User: The target is a DUF4142 domain-containing protein from Caballeronia: MSAPVAQAQGEKLSPIDQQFLQDAGQAGATELAASKLALTHASDRQVREFAQRMIVDHTKLARNLDVLAKRHGITAPPAADSSLIGSLQNLQGAEFDKAYIEKVAVDGHQKAVTLFRNESERGNDTALKAAAAKALPVIGHHYEIAQQLAKARAAS

The starting binder is a 79-residue minibinder: SMRDIIEEMKSYRGAIAELGEVAPDNPELSRDAEKLYRDADAFIRKLKVAPPSARAESLKEKRAFMRKFEAFLDKEAAQ

In silico complex, binder last:
């Protein structure tokens, strides 16, 4: 009768949890790197202001996820999507603004909503699920702002 | 416009303050953040009384600040 609670909650990462840490890590690193580029490459003030918000919020999220990853022995820093960052580095002004809005702001956050929702609903590690659930409103708001930004530029 | 420069600098000042709230306990990074905040604050005050003819120089000063902020972010990420 060793039905246990003996197996500590949140100690073992499921395949979903492991994939989440990998993908959320890359998404956050990509968002940070792309948003740092926007500070000097973007021509639109609203794009630069969005990027500043992304830097603040994703730095906070990255620190929280890093703590959780380290509890499970995952210490390598996440790597950004180098192909996407490379493509943005070659752009300036309006071309940068368009690519950043479409690929990072809108597409990136649409994928992040799905990613974080999947972890919150189907993950195994209690702390990761809670962190994903807590981040969802913030990521959802980012996506909403990104869509507004894309709409405002298309109309002009 | 000078108003756009002021508003963007206010945004940087706010971002620095928020990052300082969650920064790791690192005295060098804390001092760097405090200095960046003071620099942004001082620059905003200067901009509010600057004549329109100062716009080009104000843009240069903003770009120099943006590079300092980027360098701070790079140092923070490397810890």
């Amino acid at each position: 009768m060793s039905a246990p609670v003996a197996q500590a909650q949140g100690e073992k990462l499921s395949p979903i949890d492991q994939q989440f840490l990998q993908d959320a890590g890359q998404a956050g690193a990509t968002e940070l790197a792309a948003s740092k580029l926007a500070l000097t490459h973007a021509s639109d003030r609203q794009v630069r202001e969005f990027a500043q918000r992304m830097i603040v919020d994703h730095t906070k999220l990255a620190r929280n996820l890093d703590v959780l990853a380290k509890r499970h022995g995952i210490t390598a820093p996440p790597a950004a999507d180098s192909s996407l960052i490379g493509s943005l580095q070659n752009l300036q002004g309006a071309e940068f603004d368009k690519a950043y809005i479409e690929k990072v702001a809108v597409d990136g956050h649409q994928k992040a909503v799905t990613l974080f929702r999947n972890e919150s609903e189907r993950g195994n590690d209690t702390a990761l699920k809670a962190a994903a659930a807590k981040a969802l409103p913030v990521i959802g708001h980012h996506y909403e702002i990104a869509q507004q930004l894309a709409k405002a530029r298309a109309a002009s | 416009s000078m108003r756009d420069i002021i508003e963007e600098m206010k945004s940087y000042r706010g971002a620095i303050a928020e990052l300082g709230e969650v920064a790791p306990d690192n005295p060098e990074l804390s001092r760097d953040a405090e200095k960046l905040y003071r620099d942004a604050d001082a620059f905003i005050r200067k901009l509010k009384v600057a004549p329109p003819s100062a716009r080009a120089e104000s843009l240069k000063e903003k770009r120099a600040f943006m590079r300092k902020f980027e360098a701070f972010l790079d140092k923070e990420a490397a810890q």

Where do they meet?

Expert: Binder helices 1 and 3 cover a helical site where target Leu39, Ile55 and Val56 offer nonpolar surface among the positively charged Lys36, Arg45, Arg48, Lys60 and Arg63. All structures and outcomes here are computed, with no experimental check. Each trial alters the parent sequence, meaning the best design so far.

User: What does Ala23Val do?

Expert: Predicted binding is improved, and the substitution is kept. Both side chains on helix 1 only graze target Arg63, and binder Tyr12 loses a backbone hydrogen bond with target Gln52, so the contacts do not explain the gain.

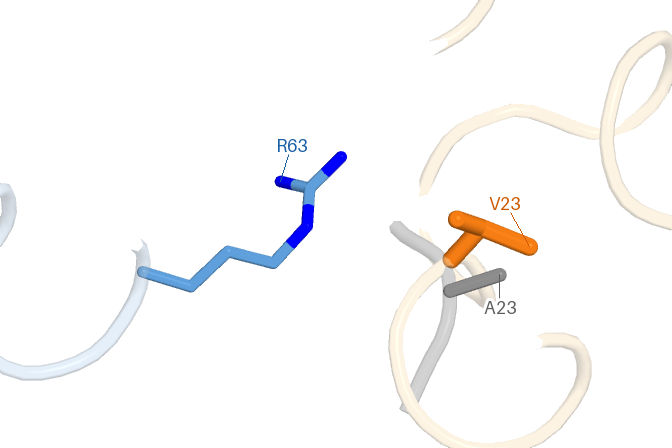
Ala23Val near target Arg63, with the old side chain gray, the new one orange and target residues blue. Only one of the repeated predictions is pictured each time, with dashes for its possible hydrogen bonds; only those that persist from model to model count as bonds in the text.

User: And Asp41Glu, Arg67Leu and Glu70Ile together?

Expert: Predicted binding is greatly improved, and all three enter the parent sequence. Binder positions 41 and 67 have no consistent target contact before or after. On helix 3, Glu70 lies against target Lys36, whereas Ile70 meets target Leu39. Pairing two nonpolar side chains plausibly helps, though no substitution can be credited alone.

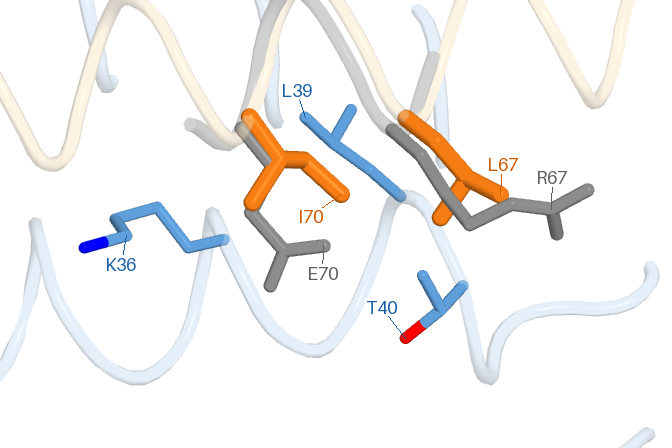
Glu70Ile and Arg67Leu with target Lys36, Leu39 and Thr40.

User: How does Ala15Leu fare?

Expert: It sharply reduces predicted binding. Alanine on helix 1 just brushes target Val56; leucine presses against both Val56 and Gln52, while contacts with target Thr40, Arg45 and Glu49 disappear. The extra bulk may wedge the helices apart.

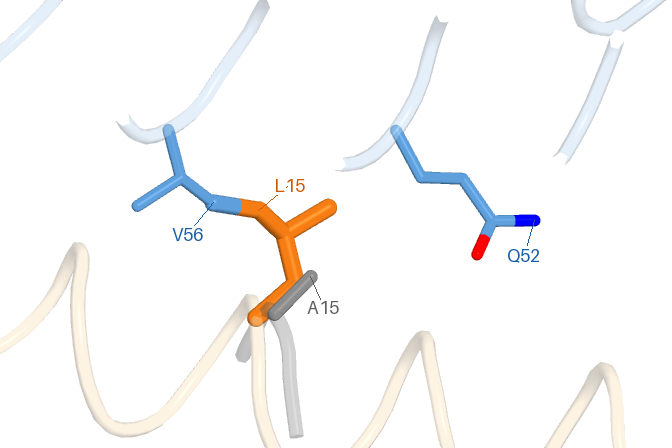
Ala15Leu with target Gln52 and Val56.

User: What about Glu8Gln?

Expert: Predicted binding is greatly reduced. Glutamate on helix 1 rests against target Arg45 and Arg48, forming a salt bridge with the latter. Glutamine, similar in size but neutral, only skims Arg45, which suggests the charge matters.

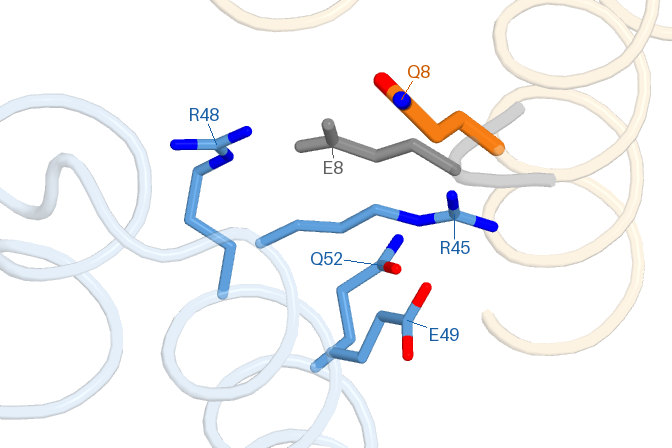
Glu8Gln with target Arg45 and Arg48.

User: Suppose Asp4Tyr, Glu8Gln and Glu76Gln are combined?

Expert: The trial shows a large reduction in predicted binding. Binder Tyr4 makes fuller contact with target Arg45 than aspartate does, and binder Gln76 lies against target Arg63, but the salt bridges to target Arg48 and Arg63 are gone. Glu8Gln alone could account for the drop.

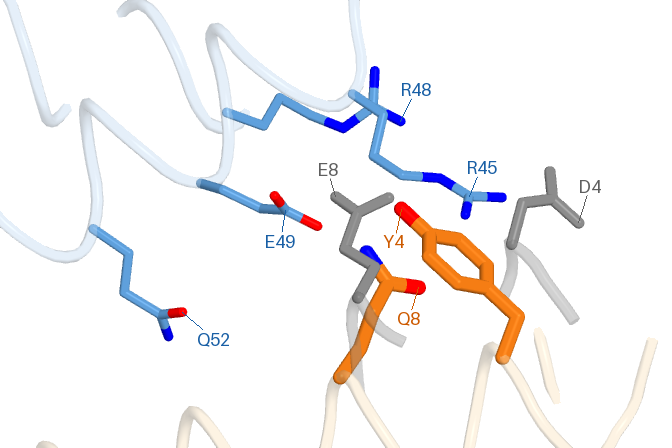
Glu8Gln and Asp4Tyr with target Arg45 and Arg48.

User: What happens with Ser11Tyr and Asp74Glu?

Expert: Predicted binding is strongly reduced, and the binder sits differently. Its Ser11 touches target Glu49 and hydrogen-bonds to target Gln52, while tyrosine bonds to target Asp57 instead. Binder position 74 loses its salt bridge to target Lys36. The ring may not fit the serine's space, but the two effects are not separated.

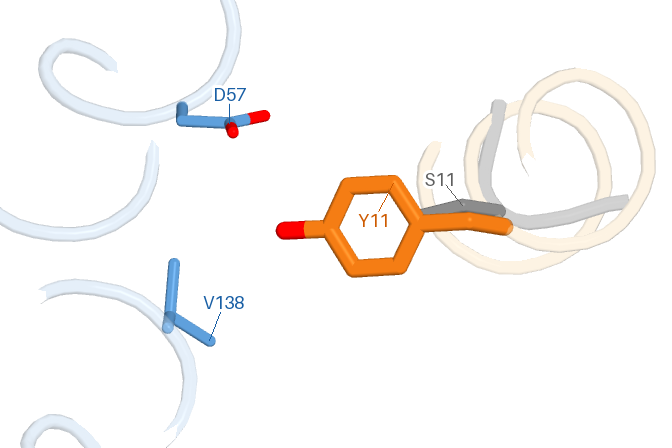
Ser11Tyr with target Asp57 and Val138, the old binder overlaid on the new pose.

User: And Asp4Glu, Glu18Leu and Leu73Arg?

Expert: These greatly reduce predicted binding, and the binder cannot be placed reliably. In the parent sequence, Asp4 grazes target Arg45, Glu18 pairs with target Arg53 and Lys60, and Leu73 rests on target Lys36 and Ile55. Arginine could be unwelcome beside that lysine and isoleucine, but the cause is uncertain.

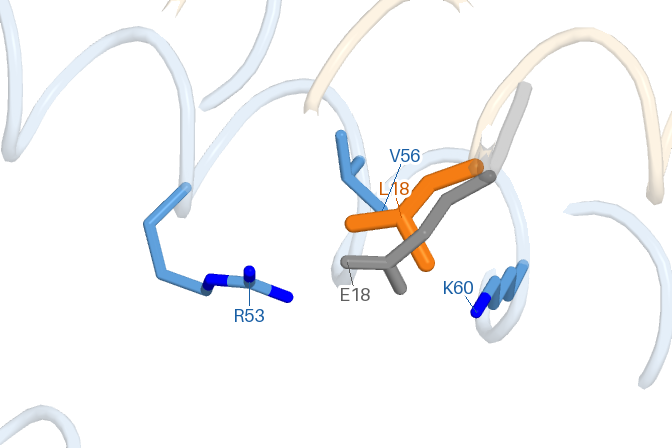
Glu18Leu with target Arg53, Val56 and Lys60, the variant overlaid on the earlier pose.

User: What does Glu8Arg do?

Expert: Predicted binding is reduced. Arginine gives up the salt bridge to target Arg48 and hydrogen-bonds to target Gln52. That bond may partly offset bringing positive charge to a positive patch.

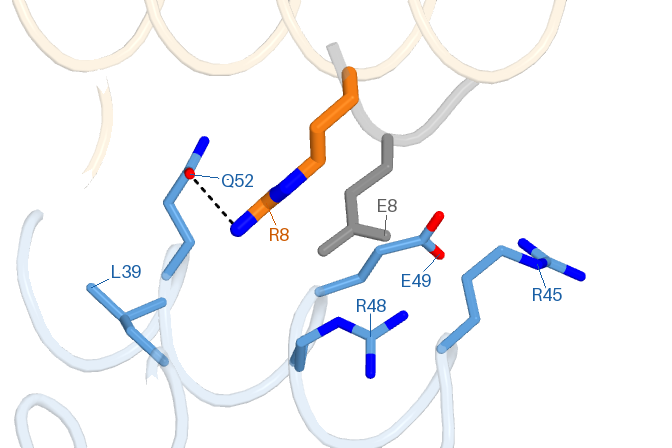
Glu8Arg with target Arg45, Arg48 and Gln52.

User: How about Pro24Lys with Met66Val?

Expert: The pair improves predicted binding and is carried forward. Binder position 24, in a loop, makes no lasting target contact either way. On helix 3, Met66 touches target Leu39 and Thr40, while valine keeps only Leu39. Binder Tyr12 gains contact with target Leu39, and binder Val22 with target Arg63, so the helices may settle better, through either substitution or both.

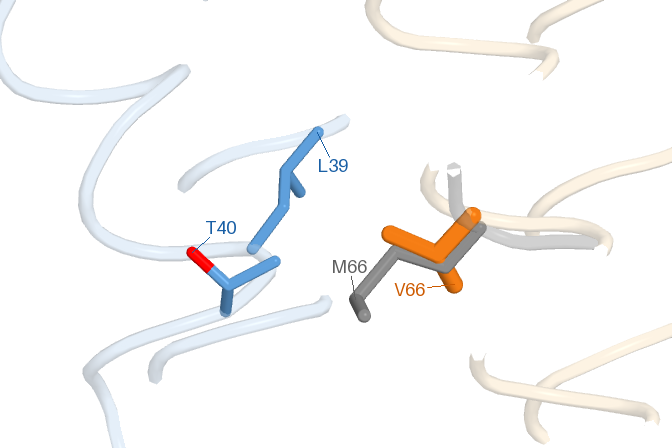
Met66Val with target Leu39 and Thr40.

User: What comes of Asp74Trp?

Expert: Predicted binding is essentially unchanged, so the parent sequence stays. On helix 3, a salt bridge to target Lys36 gives way to tryptophan lying against that lysine. Either the new contact compensates or the bridge contributes little.

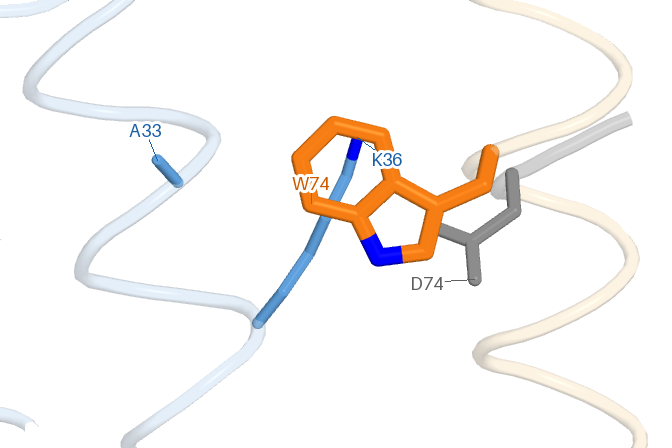
Asp74Trp with target Ala33 and Lys36.

User: And Leu19Val with Leu67Trp?

Expert: They leave predicted binding about the same and are not kept. Shortening binder residue 19 preserves contact with target Val56 but loses target Thr59, while tryptophan lies more fully on target Thr40 than leucine does. The effects may be small or may cancel.

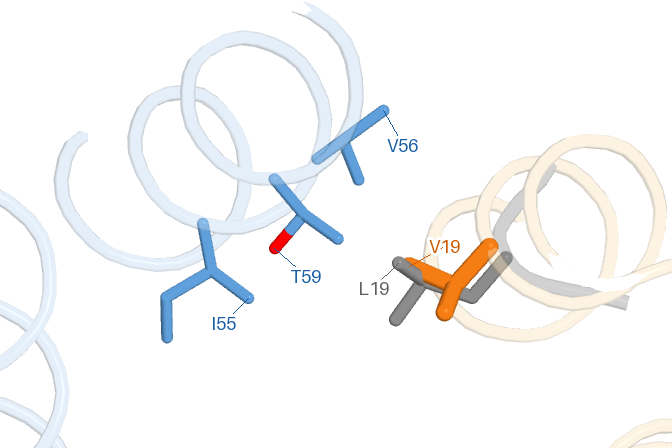
Leu19Val with target Ile55, Val56 and Thr59.

User: What about Glu8Asp?

Expert: Predicted binding is effectively unchanged, and glutamate stays. Though shorter, aspartate still touches target Arg45 and bridges to target Arg48, supporting the inference that charge matters more than length here.

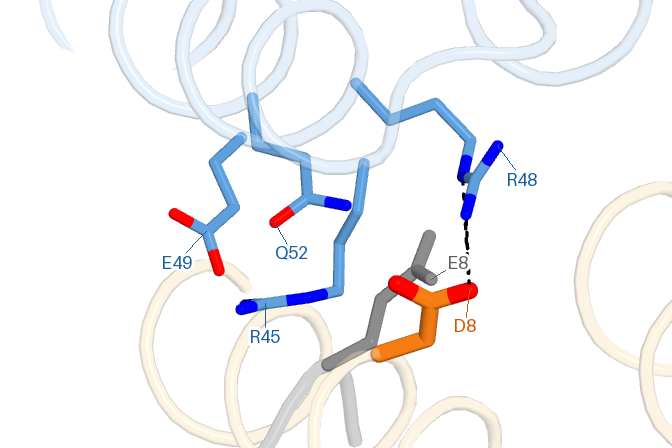
Glu8Asp with target Arg45 and Arg48.

User: How do Glu7Lys, Glu18Asn and Leu19Lys fare?

Expert: Predicted binding is greatly reduced, with no dependable placement of the binder. In the parent sequence, Glu7 skims target Arg45 and Glu49, Glu18 pairs with target Lys60, and Leu19 covers target Val56 and Thr59. Making helix 1 more positive against a basic site, or burying a lysine, could each be costly.

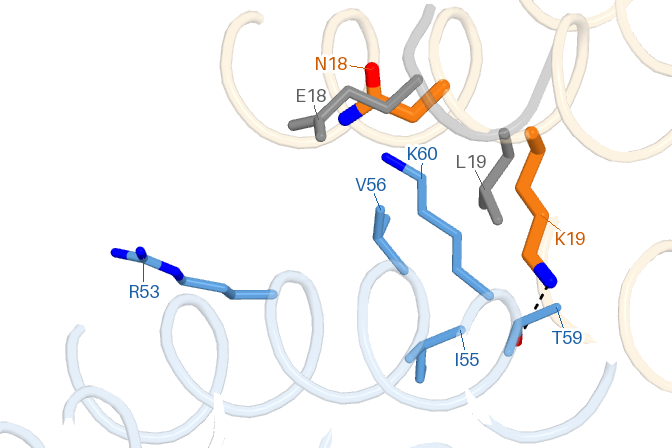
Leu19Lys and Glu18Asn with target Val56, Thr59 and Lys60.

User: What do Lys62Phe and Leu67Ala do?

Expert: Predicted binding holds roughly steady, and neither is kept. Phenylalanine removes a positive charge near target Arg48 without making a stable contact, and alanine loses a light touch on target Thr40. Elsewhere, packing shifts from target Leu39 toward target Ile55 and Thr59, with no evident net benefit.

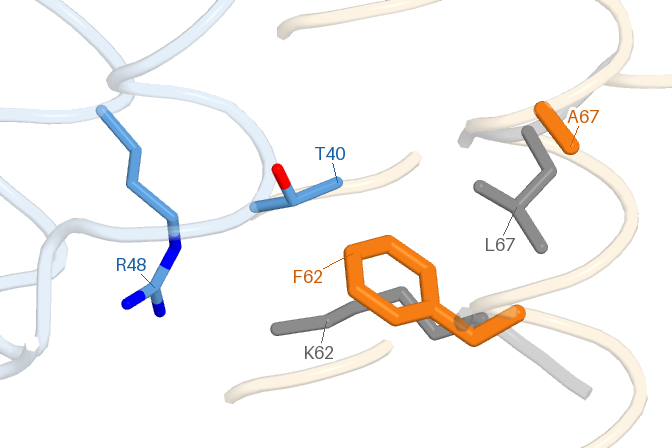
Lys62Phe and Leu67Ala with target Thr40 and Arg48.

User: And Glu18Trp with Val66Tyr?

Expert: Predicted binding is about unchanged, so the parent sequence stands. Binder Trp18 retains contact with target Val56 but lacks the salt bridge to target Lys60. Binder Tyr66 stays on target Leu39 and adds a hydrogen bond to target Gln52. The bridge appears dispensable, at least in this pairing.

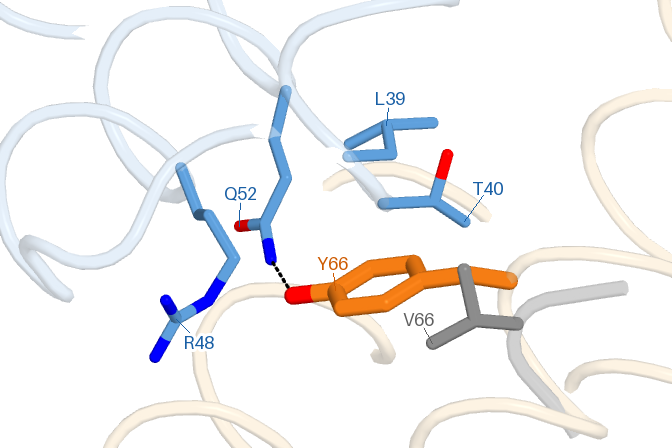
Val66Tyr with target Leu39 and Gln52.

User: What happens with Glu8Arg and Asp74Leu?

Expert: Together they reduce predicted binding steeply. Both salt bridges vanish: binder Arg8 sits near the like charge of target Arg48, and binder Leu74 hardly reaches target Lys36. The drop exceeds that for Glu8Arg alone, but the parent sequence also differs, so leucine may not be the reason.

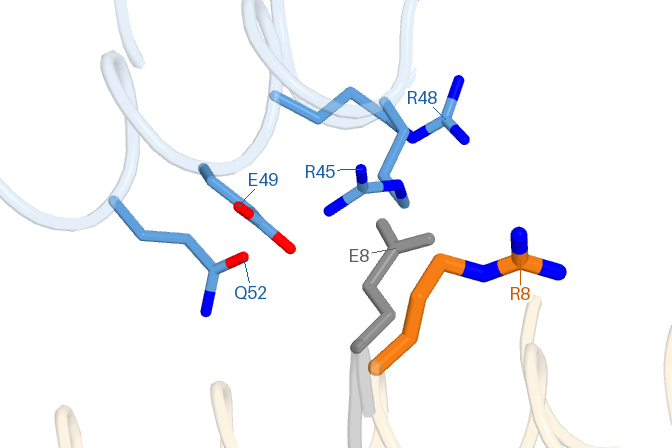
Glu8Arg with target Arg45 and Arg48.

User: How about Val66Ala and Leu73Tyr?

Expert: There is no clear change in predicted binding, and neither is adopted. Alanine loosens the contact with target Leu39, while tyrosine keeps leucine's contacts with target Lys36 and Ile55 and also reaches target Leu32. The larger ring may make up for the lost packing.

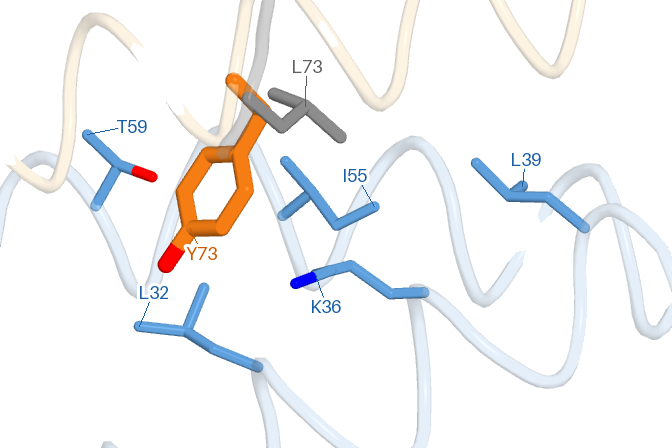
Leu73Tyr with target Leu32, Lys36 and Ile55.

User: Which design ranks highest overall?

Expert: The one carrying Ala23Val, Pro24Lys, Asp41Glu, Met66Val, Arg67Leu and Glu70Ile, whose predicted binding is greatly improved over the start, with a confidently modelled interface: SMRDIIEEMKSYRGAIAELGEVVKDNPELSRDAEKLYRDAEAFIRKLKVAPPSARAESLKEKRAFVLKFIAFLDKEAAQ

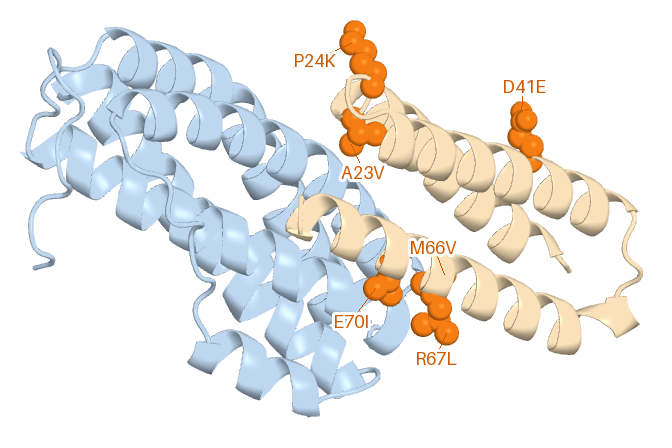
The final complex, with the target pale blue, the binder pale orange and side chains that differ from the start as orange spheres.

User: What does this target want from a binder?

Expert: The predictions most clearly favor glutamate or aspartate at binder position 8, facing target Arg45 and Arg48. They also favor a small side chain at binder position 15, and probably at 11, near target Gln52.

Nonpolar and aromatic side chains carry the middle of the modelled interface: binder Tyr12, Val66, Phe69 and Ile70 around target Leu39, binder Leu19 on target Val56, and binder Leu73 on target Ile55. Binder positions 19, 66 and 73 accept different sizes in the combinations tried. Around this patch, binder Glu18, Asp74 and Glu76 pair with target Lys60, Lys36 and Arg63, though variants with tryptophan at 18 or 74 fare about as well.

The predictions disfavor losing the acid at binder position 8 or adding bulk at 15 and, less certainly, placing a large ring at 11 or a positive charge at 19 or 73.